# A minibinder on the strands of an ABC transporter

The binder covers a largely hydrophobic stretch of β-strands, bordered by helices, loops and charged side chains. This surface belongs to an ABC transporter from Actinomycetes, and the sequence may represent a single domain.

Target: MLTEADDDEVRAALRDTGTQQWADIPVDQLSGGQRQRVRLALALAQDAPVLLLDEPTTYLDVRHQLEVLDLIRRLQHERSLTVVAVLHDLTQAVRYSDRVVALRHGRVHAEGAPQDVVDTALLRDVYGVRGRVWHDELSGLVCTFDGVSEMD

Starting minibinder, 66 residues: RTEEIVDKAEEFFENGEDPDEHFRDENGKPLFSSAFAPVLKSMRGFTREELERVFADGPQFVALVV

Modelled complex:
């Protein structure tokens, strides 16, 4: 439940996510991209220094995935937040994050800057796939997933 | 303050979920968004040093890949 002090935080969150025009629309009537922006606004309204996001791009098309990640990154900078996001796409993780933490069996497998963590061994050991990892001048770190590898 | 965030995450891991009291600073302001407890549960296996690198190393974007 929101209090009077929370009203200012809600207005700021709606403004910062560009969702004011949807404030009175039921969430189930919004598009996937609009819905994710509203969910982000609700999380921001709590005014916490740490923002935890569980798969914020799941079920979105590529345009909306990039729009949501761009928004989160901008807000992270503007509000000086720590954001921890569960992401499935390694290319997105590398492009948008300062730090990648790869989990395997509930424990940290590798941790550090994206270029230090994401390599062909990570693809094999955490994802069970063969692939290539290289740096593209425009896109940054890029991965291919070339086939299933044997993990056993 | 950043130490408080790490301390609260560890308390969550050890004692189970108590979001309202364990997720607030000494001024009553939330430390984490409460709707995202599953993300904290994913971090249950982190050492304190790993938690500090995530939460206490200044504002940053951390990607958890599973």
């Amino acid at each position: 439940m929101l209090t009077e002090a929370d009203d200012d935080e809600v207005r700021a969150a709606l403004r910062d996510t560009g969702t004011q025009q949807w404030a009175d629309i039921p969430v189930d009537q919004l598009s996937g991209g609009q819905r994710q922006r509203v969910r982000l606004a609700l999380a921001l309204a709590q005014d916490a220094p740490v923002l935890l996001l569980d798969e914020p791009t799941t079920y979105l098309d590529v345009r909306h995935q990039l729009e949501v990640l761009d928004l989160i990154r901008r807000l992270q900078h503007e509000r000086s937040l720590t954001v921890v996001a569960v992401l499935h796409d390694l290319t997105q993780a590398v492009r948008y994050s300062d730090r990648v933490v790869a989990l395997r069996h509930g424990r940290v497998h590798a941790e550090g800057a994206p270029q230090d963590v994401v390599d062909t061994a990570l693809l094999r050991d955490v994802y069970g796939v063969r692939g290539r990892v290289w740096h593209d001048e425009l896109s940054g770190l890029v991965c291919t997933f070339d086939g299933v590898s044997e993990m056993d | 303050r950043t130490e408080e965030i790490v301390d609260k995450a560890e308390e969550f891991f050890e004692n189970g979920e108590d979001p309202d009291e364990h997720f607030r600073d000494e001024n009553g302001k939330p430390l984490f968004s409460s709707a995202f407890a599953p993300v904290l549960k994913s971090m249950r296996g982190f050492t304190r040093e790993e938690l500090e690198r995530v939460f206490a190393d200044g504002p940053q974007f951390v990607a958890l890949v599973v």

Binder residues 60–65 form a strand that pairs with target Val83–Leu87 on one side and Asp98–Leu103 on the other. A binder loop and the second helix cover target Val50 and Leu52, while the third helix reaches target Val108 and Glu111.

All structures and outcomes here are computed, with no experiment behind them. Each round mutates the current lead, the best design so far.

## Round 1: p.Phe46Ile

Binder Phe46, in a loop, rests against target Val101, Leu103 and Val108. The mutant underperforms the starting design in silico. Isoleucine keeps only Val108, suggesting that it lacks the reach to span this hydrophobic patch.

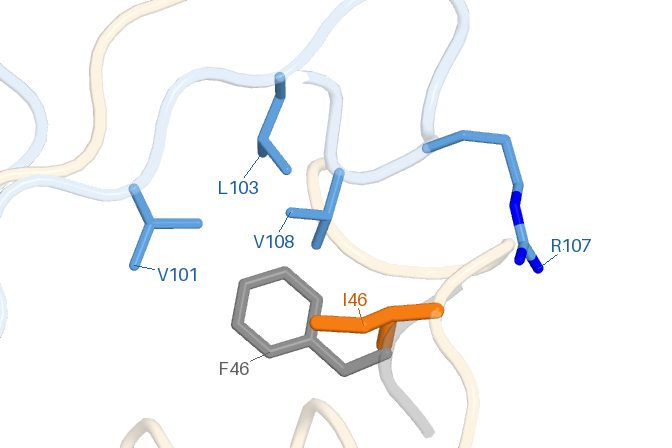
Binder p.Phe46Ile beside target Val101, Leu103 and Val108, with the old side chain gray, the new one orange and target residues blue. Throughout, dashed lines are the polar contacts of just the one model drawn; only those that persist from model to model count as bonds in the text.

## Round 2: p.Phe36Leu

In the binder's second helix, Phe36 leans on target Leu52. Predicted binding is essentially unchanged, and phenylalanine stays. Leucine makes the same contact, so the ring appears dispensable.

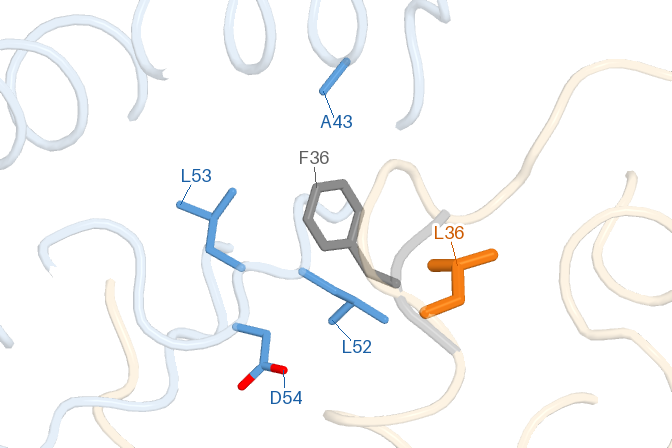
Binder p.Phe36Leu near target Ala43 and Leu52.

## Round 3: p.Val65Ile

Binder strand residue Val65 touches target Leu90, Ala102 and Tyr127. The variant ties with the current lead in silico and is set aside. Isoleucine trades target Leu90 for Val100 and preserves the backbone pairing, plausibly an even exchange.

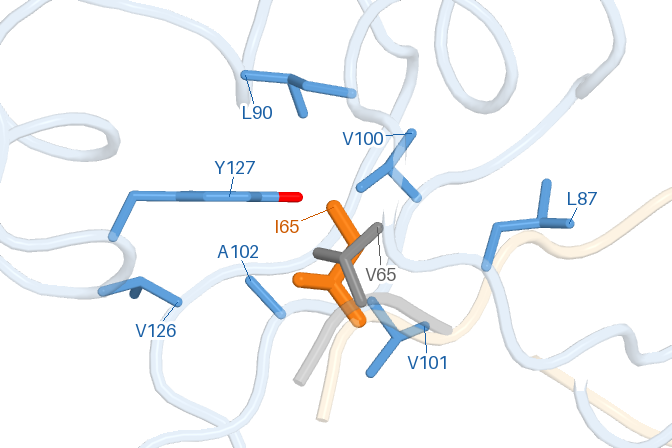
Binder p.Val65Ile among target Leu90, Val100, Ala102 and Tyr127.

## Round 4: p.Val54Thr/p.Phe55His

In the binder's third helix, Val54 grazes target Thr82, Val84 and Val101, while Phe55 meets target Val50. Together the mutations are predicted to weaken binding. Threonine stays peripheral and histidine touches target Pro49 and Val50, but binder Ile5 and Phe36 lose their packing as other contacts form. Added polarity may suit this greasy surface poorly, though neither mutation can be blamed alone.

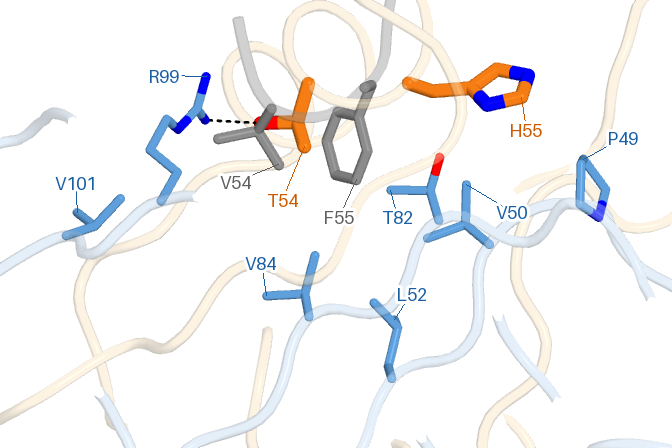
Binder p.Val54Thr/p.Phe55His with target Pro49, Val50, Thr82 and Val84.

## Round 5: p.Pro30Leu/p.Leu64Tyr

Binder loop residue Pro30 skims target Gln46, Ala48 and Pro49; binder Leu64 sits on target Val84, Val86 and Val101. This pair underperforms in silico. The new leucine reaches Gln46, while tyrosine exchanges Val84 for target Leu103. A bulky, polar-tipped ring may fit poorly, but losing the proline could also matter.

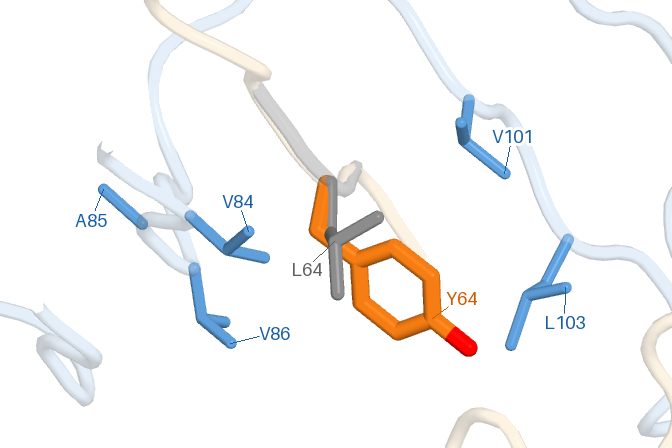
Binder p.Leu64Tyr with target Val84, Val86, Val101 and Leu103.

## Round 6: p.Pro59Val

Just before the binder's strand, Pro59 contacts target Ser80. The mutation is neutral in silico and is not kept. Valine gains a backbone hydrogen bond to target Thr82, perhaps offset by losses that include binder Asp57's salt bridge to target Arg99.

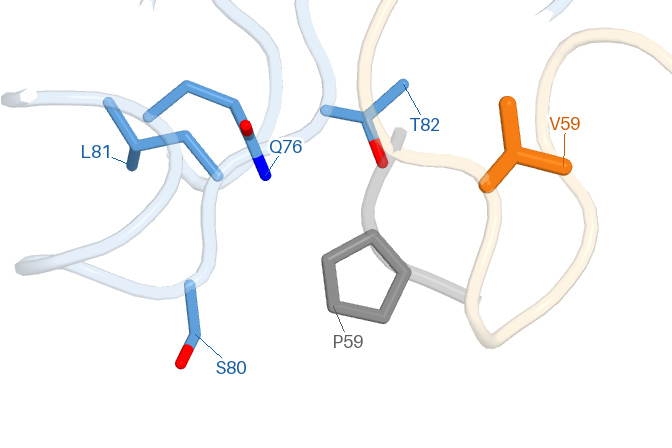
Binder p.Pro59Val beside target Ser80, Leu81 and Thr82.

## Round 7: p.Val54Asn

Binder Val54 lies at the fringe of target Thr82, Val84 and Val101. Asparagine here is predicted to weaken binding. It hydrogen-bonds to target Arg99 and Glu111, but binder Gln60 loses its bond to that arginine, and binder Glu50 sits near the like-charged Glu111. The new bonds probably fail to repay these costs.

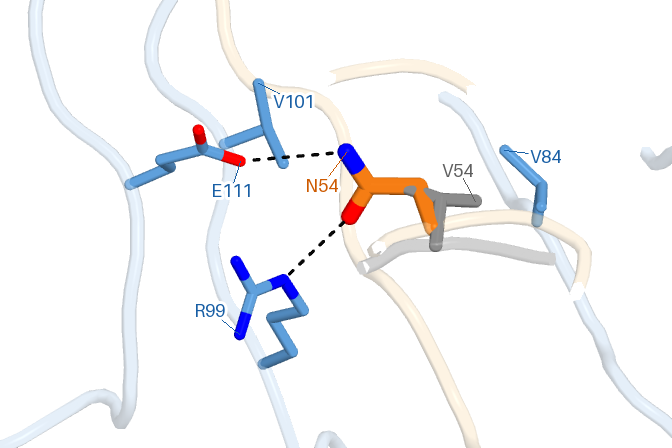
Binder p.Val54Asn with target Val84, Arg99 and Glu111.

## Round 8: p.Leu64Ile

From the binder's strand, Leu64 covers target Val84, Val86 and Val101. Its isomer performs comparably in silico, so leucine remains. Isoleucine swaps Val101 for target Leu103 with the backbone pairing intact, suggesting that either aliphatic shape fits.

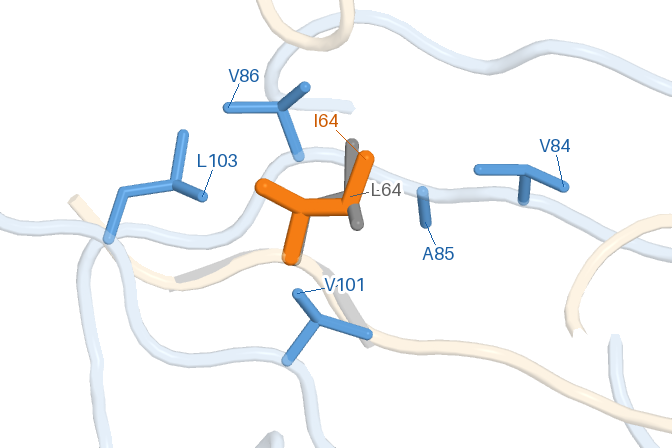
Binder p.Leu64Ile among target Val84, Val86, Val101 and Leu103.

## Round 9: p.Val54Phe

An aromatic ring replaces binder Val54, which only brushes target Thr82, Val84 and Val101. In silico, the result underperforms the current lead. Phenylalanine presses against target Arg99, Val101 and Glu111. Like asparagine, it engages the charged pair, which may be better left undisturbed by this position.

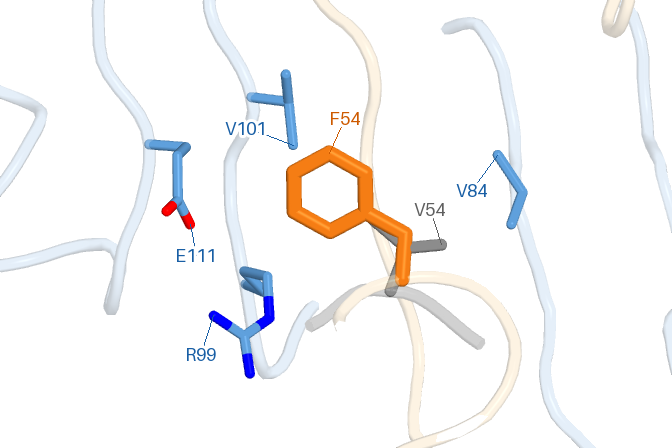
Binder p.Val54Phe with target Arg99, Val101 and Glu111.

## Round 10: p.Leu31Met

Binder loop residue Leu31 shares a backbone hydrogen bond with target Val50. Predicted binding holds steady, and the starting design remains the current lead. Methionine keeps the bond, as expected for a main-chain interaction.

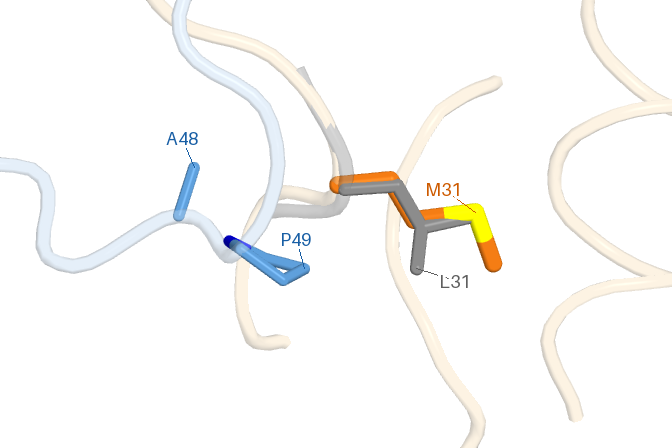
Binder p.Leu31Met near target Ala48 and Pro49.

## Round 11: p.Phe32Leu

In the same binder loop, Phe32 lies against target Val50 and Leu52. The mutant outperforms the start in silico and becomes the current lead. Leucine retains both contacts, while binder Arg1 now meets target Pro49 and binder Val54 meets target Val84. The smaller side chain may let the binder settle more closely.

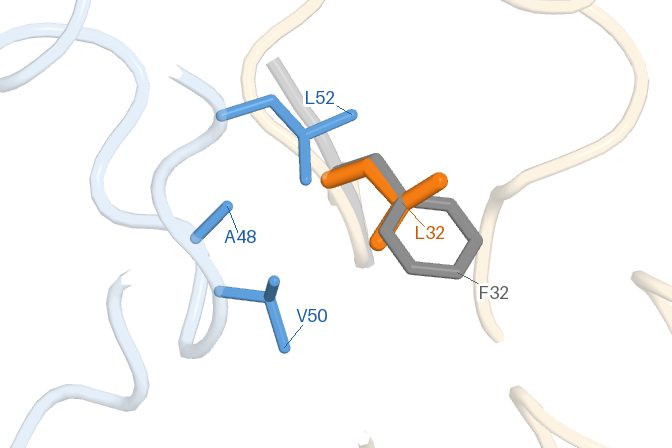
Binder p.Phe32Leu with target Ala48, Val50 and Leu52.

## Round 12: p.Arg1Met

The binder's N-terminal Arg1 touches target Pro49. Replacing it makes no appreciable difference in silico, so arginine stays. Methionine finds no lasting partner, implying that this contact contributes little.

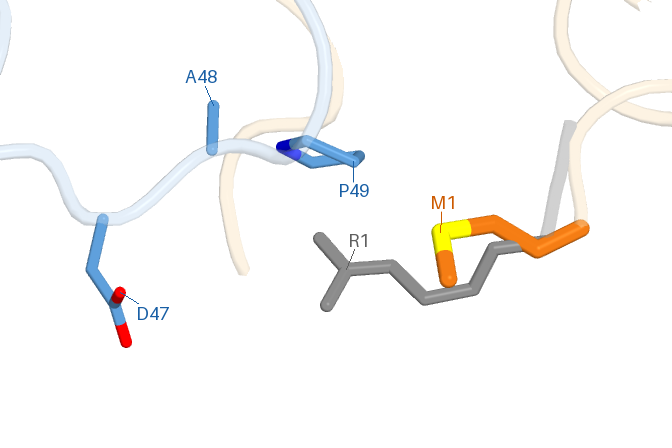
Binder p.Arg1Met near target Asp47, Ala48 and Pro49.

## Round 13: p.Val39Tyr

Val39, in the binder's second helix, nestles among target Leu52, Leu53, Asp54 and Val86. Tyrosine is predicted to weaken binding severely. It merely grazes Asp54; binder Leu31 also loses its bond to target Val50, and binder Phe36 its packing against target Leu52. The ring is probably too large for the site and displaces this part of the binder.

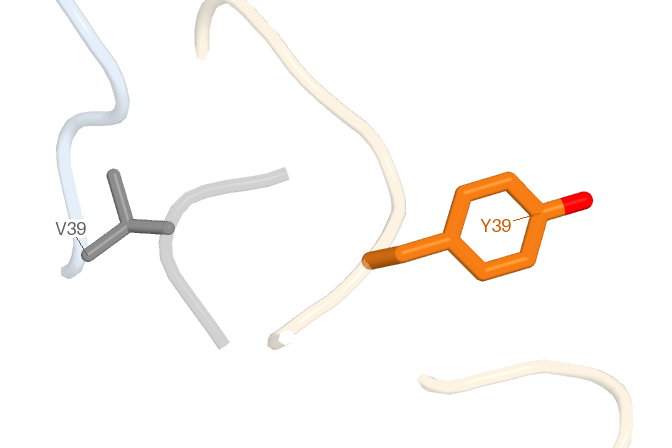
Binder p.Val39Tyr, with the old binder superimposed on the new pose.

## Round 14: p.Leu31Ser/p.Phe46Met

Binder Leu31 bonds through its backbone to target Val50, and binder Phe46 spans target Val101, Leu103 and Val108. The double mutant underperforms in silico by a wide margin. Serine loses the bond and methionine loses Val101, although binder Ser33 gains hydrogen bonds. Removing the ring plausibly hurts, as in round 1, but the two effects cannot be separated.

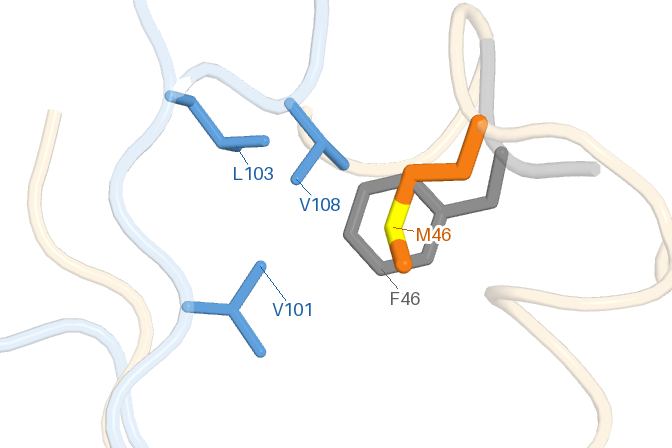
Binder p.Phe46Met beside target Val101, Leu103 and Val108.

## Round 15: p.Ser34Gly/p.Val66Gln

Binder loop residue Ser34 makes a backbone hydrogen bond to target Gln46, and the terminal Val66 touches target Leu103. The combination is predicted to strengthen binding, and both mutations join the current lead.

Glutamine keeps the Leu103 contact, while glycine touches the target only lightly. Nearby, binder Ser33 and Ala35 gain backbone bonds to target Leu52, and binder Pro38 meets target Asp54. Glycine's flexibility may help the loop align with the target strand, though neither mutation is tested alone.

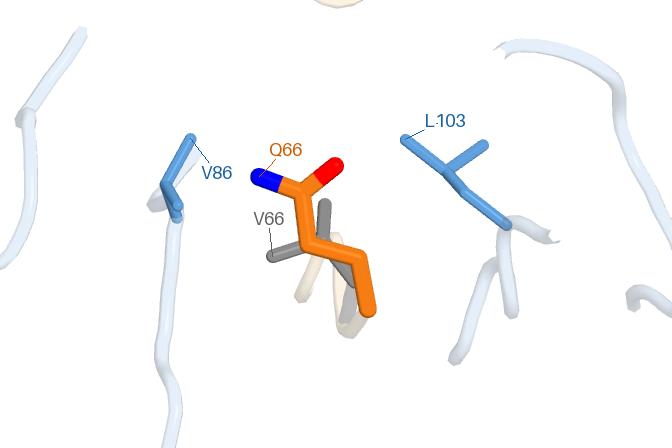
Binder p.Val66Gln near target Val86 and Leu103.

## Round 16: p.Gly58Glu

Binder loop residue Gly58 forms a backbone hydrogen bond to target Thr82. Glutamate leaves predicted binding about level and is not adopted. That bond disappears while binder Arg24 gains a salt bridge to target Glu4, possibly in compensation.

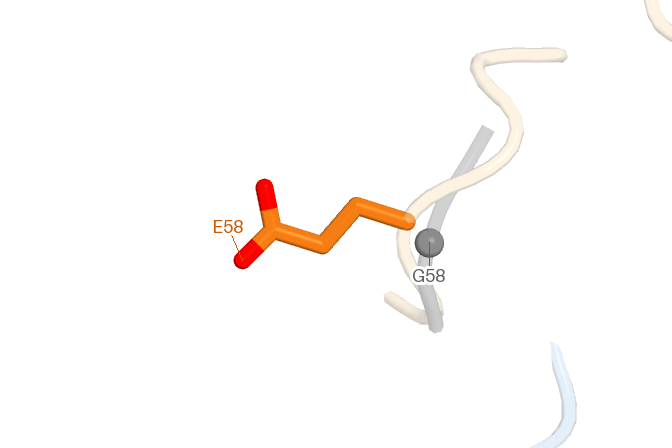
Binder p.Gly58Glu in close-up.

## Round 17: p.Phe36Leu

In the current lead, binder Phe36 makes only glancing contact with target Leu52. The leucine variant outperforms it in silico and is carried forward. Its contact is similarly faint, and binder Leu40 loses its packing against Leu52, so the contacts do not explain the gain. The same mutation is neutral in round 2, suggesting that its value depends on the surrounding sequence.

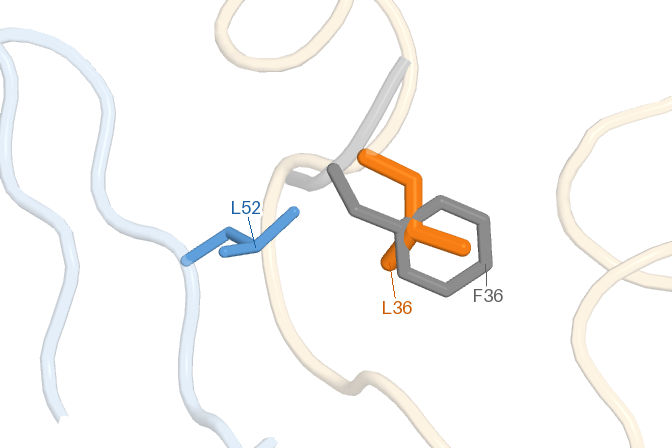
Binder p.Phe36Leu beside target Leu52.

## Round 18: p.Leu31Met

Binder Leu31 now just skirts target Ala48, Pro49 and Val50. Methionine matches it in silico and is not retained. The contacts remain marginal, which probably explains the indifference.

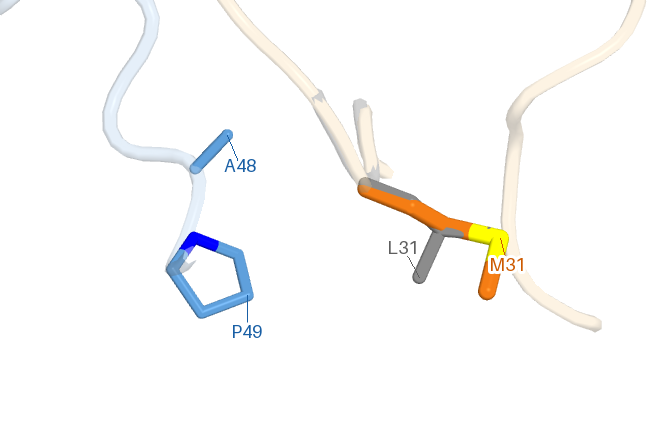
Binder p.Leu31Met alongside target Ala48 and Pro49.

## Round 19: p.Ser33Thr

Binder Ser33 pairs its backbone with target Val50 and Leu52, touches Ala43 and Gln46, and hydrogen-bonds to the main chain of Ala43 and Val50. No clear change in binding is predicted, so serine stays. Threonine adds packing against target Ala48 and Leu51 but drops the side-chain bond to Val50, apparently a balanced trade.

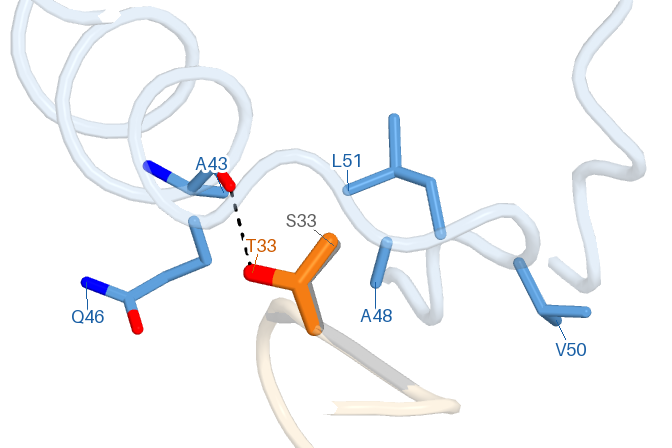
Binder p.Ser33Thr among target Ala43, Gln46, Ala48, Val50 and Leu51.

## The resulting design

The best design, from round 17, carries p.Phe32Leu/p.Ser34Gly/p.Phe36Leu/p.Val66Gln and far outperforms the start in silico, with a confidently predicted interface.

Final sequence: RTEEIVDKAEEFFENGEDPDEHFRDENGKPLLSGALAPVLKSMRGFTREELERVFADGPQFVALVQ

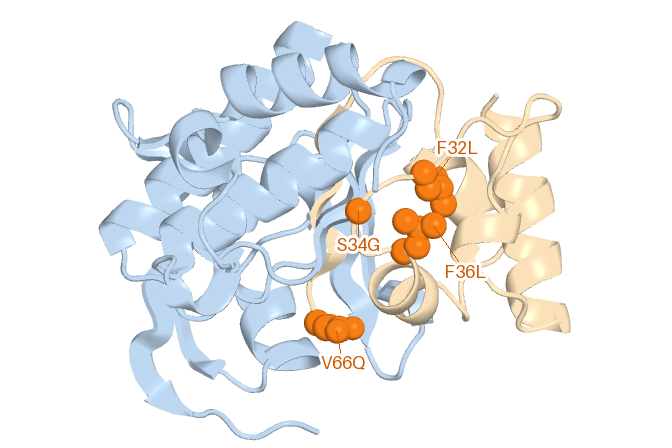
The final complex, with the target pale blue, the binder pale orange and side chains that differ from the start as orange spheres.

## What this target wants

The predictions favor a binder strand at positions 60–65, paired along both edges and rich in hydrophobic side chains. Binder Phe61, never varied here, packs broadly against target residues including Ile72, Val83 and Tyr96. Leucine or isoleucine serves at binder position 64, and valine or isoleucine at 65.

Around target Val50 and Leu52, the models prefer leucine at binder positions 32 and, in the later background, 36. Serine or threonine at 33 supports backbone pairing, and Gly34 is favored together with Gln66. Side-chain size needs to match each site: compact valine at binder position 39, but broad phenylalanine at 46 to cover target Val101, Leu103 and Val108.

On the binder, the predictions argue against tyrosine at 39, isoleucine at 46, and asparagine or phenylalanine at 54, even though those last two add contacts. They also disfavor p.Val54Thr/p.Phe55His, p.Pro30Leu/p.Leu64Tyr and especially p.Leu31Ser/p.Phe46Met, each judged only as a pair. Overall, they favor backbone pairing supported by nonpolar side chains that fit without crowding.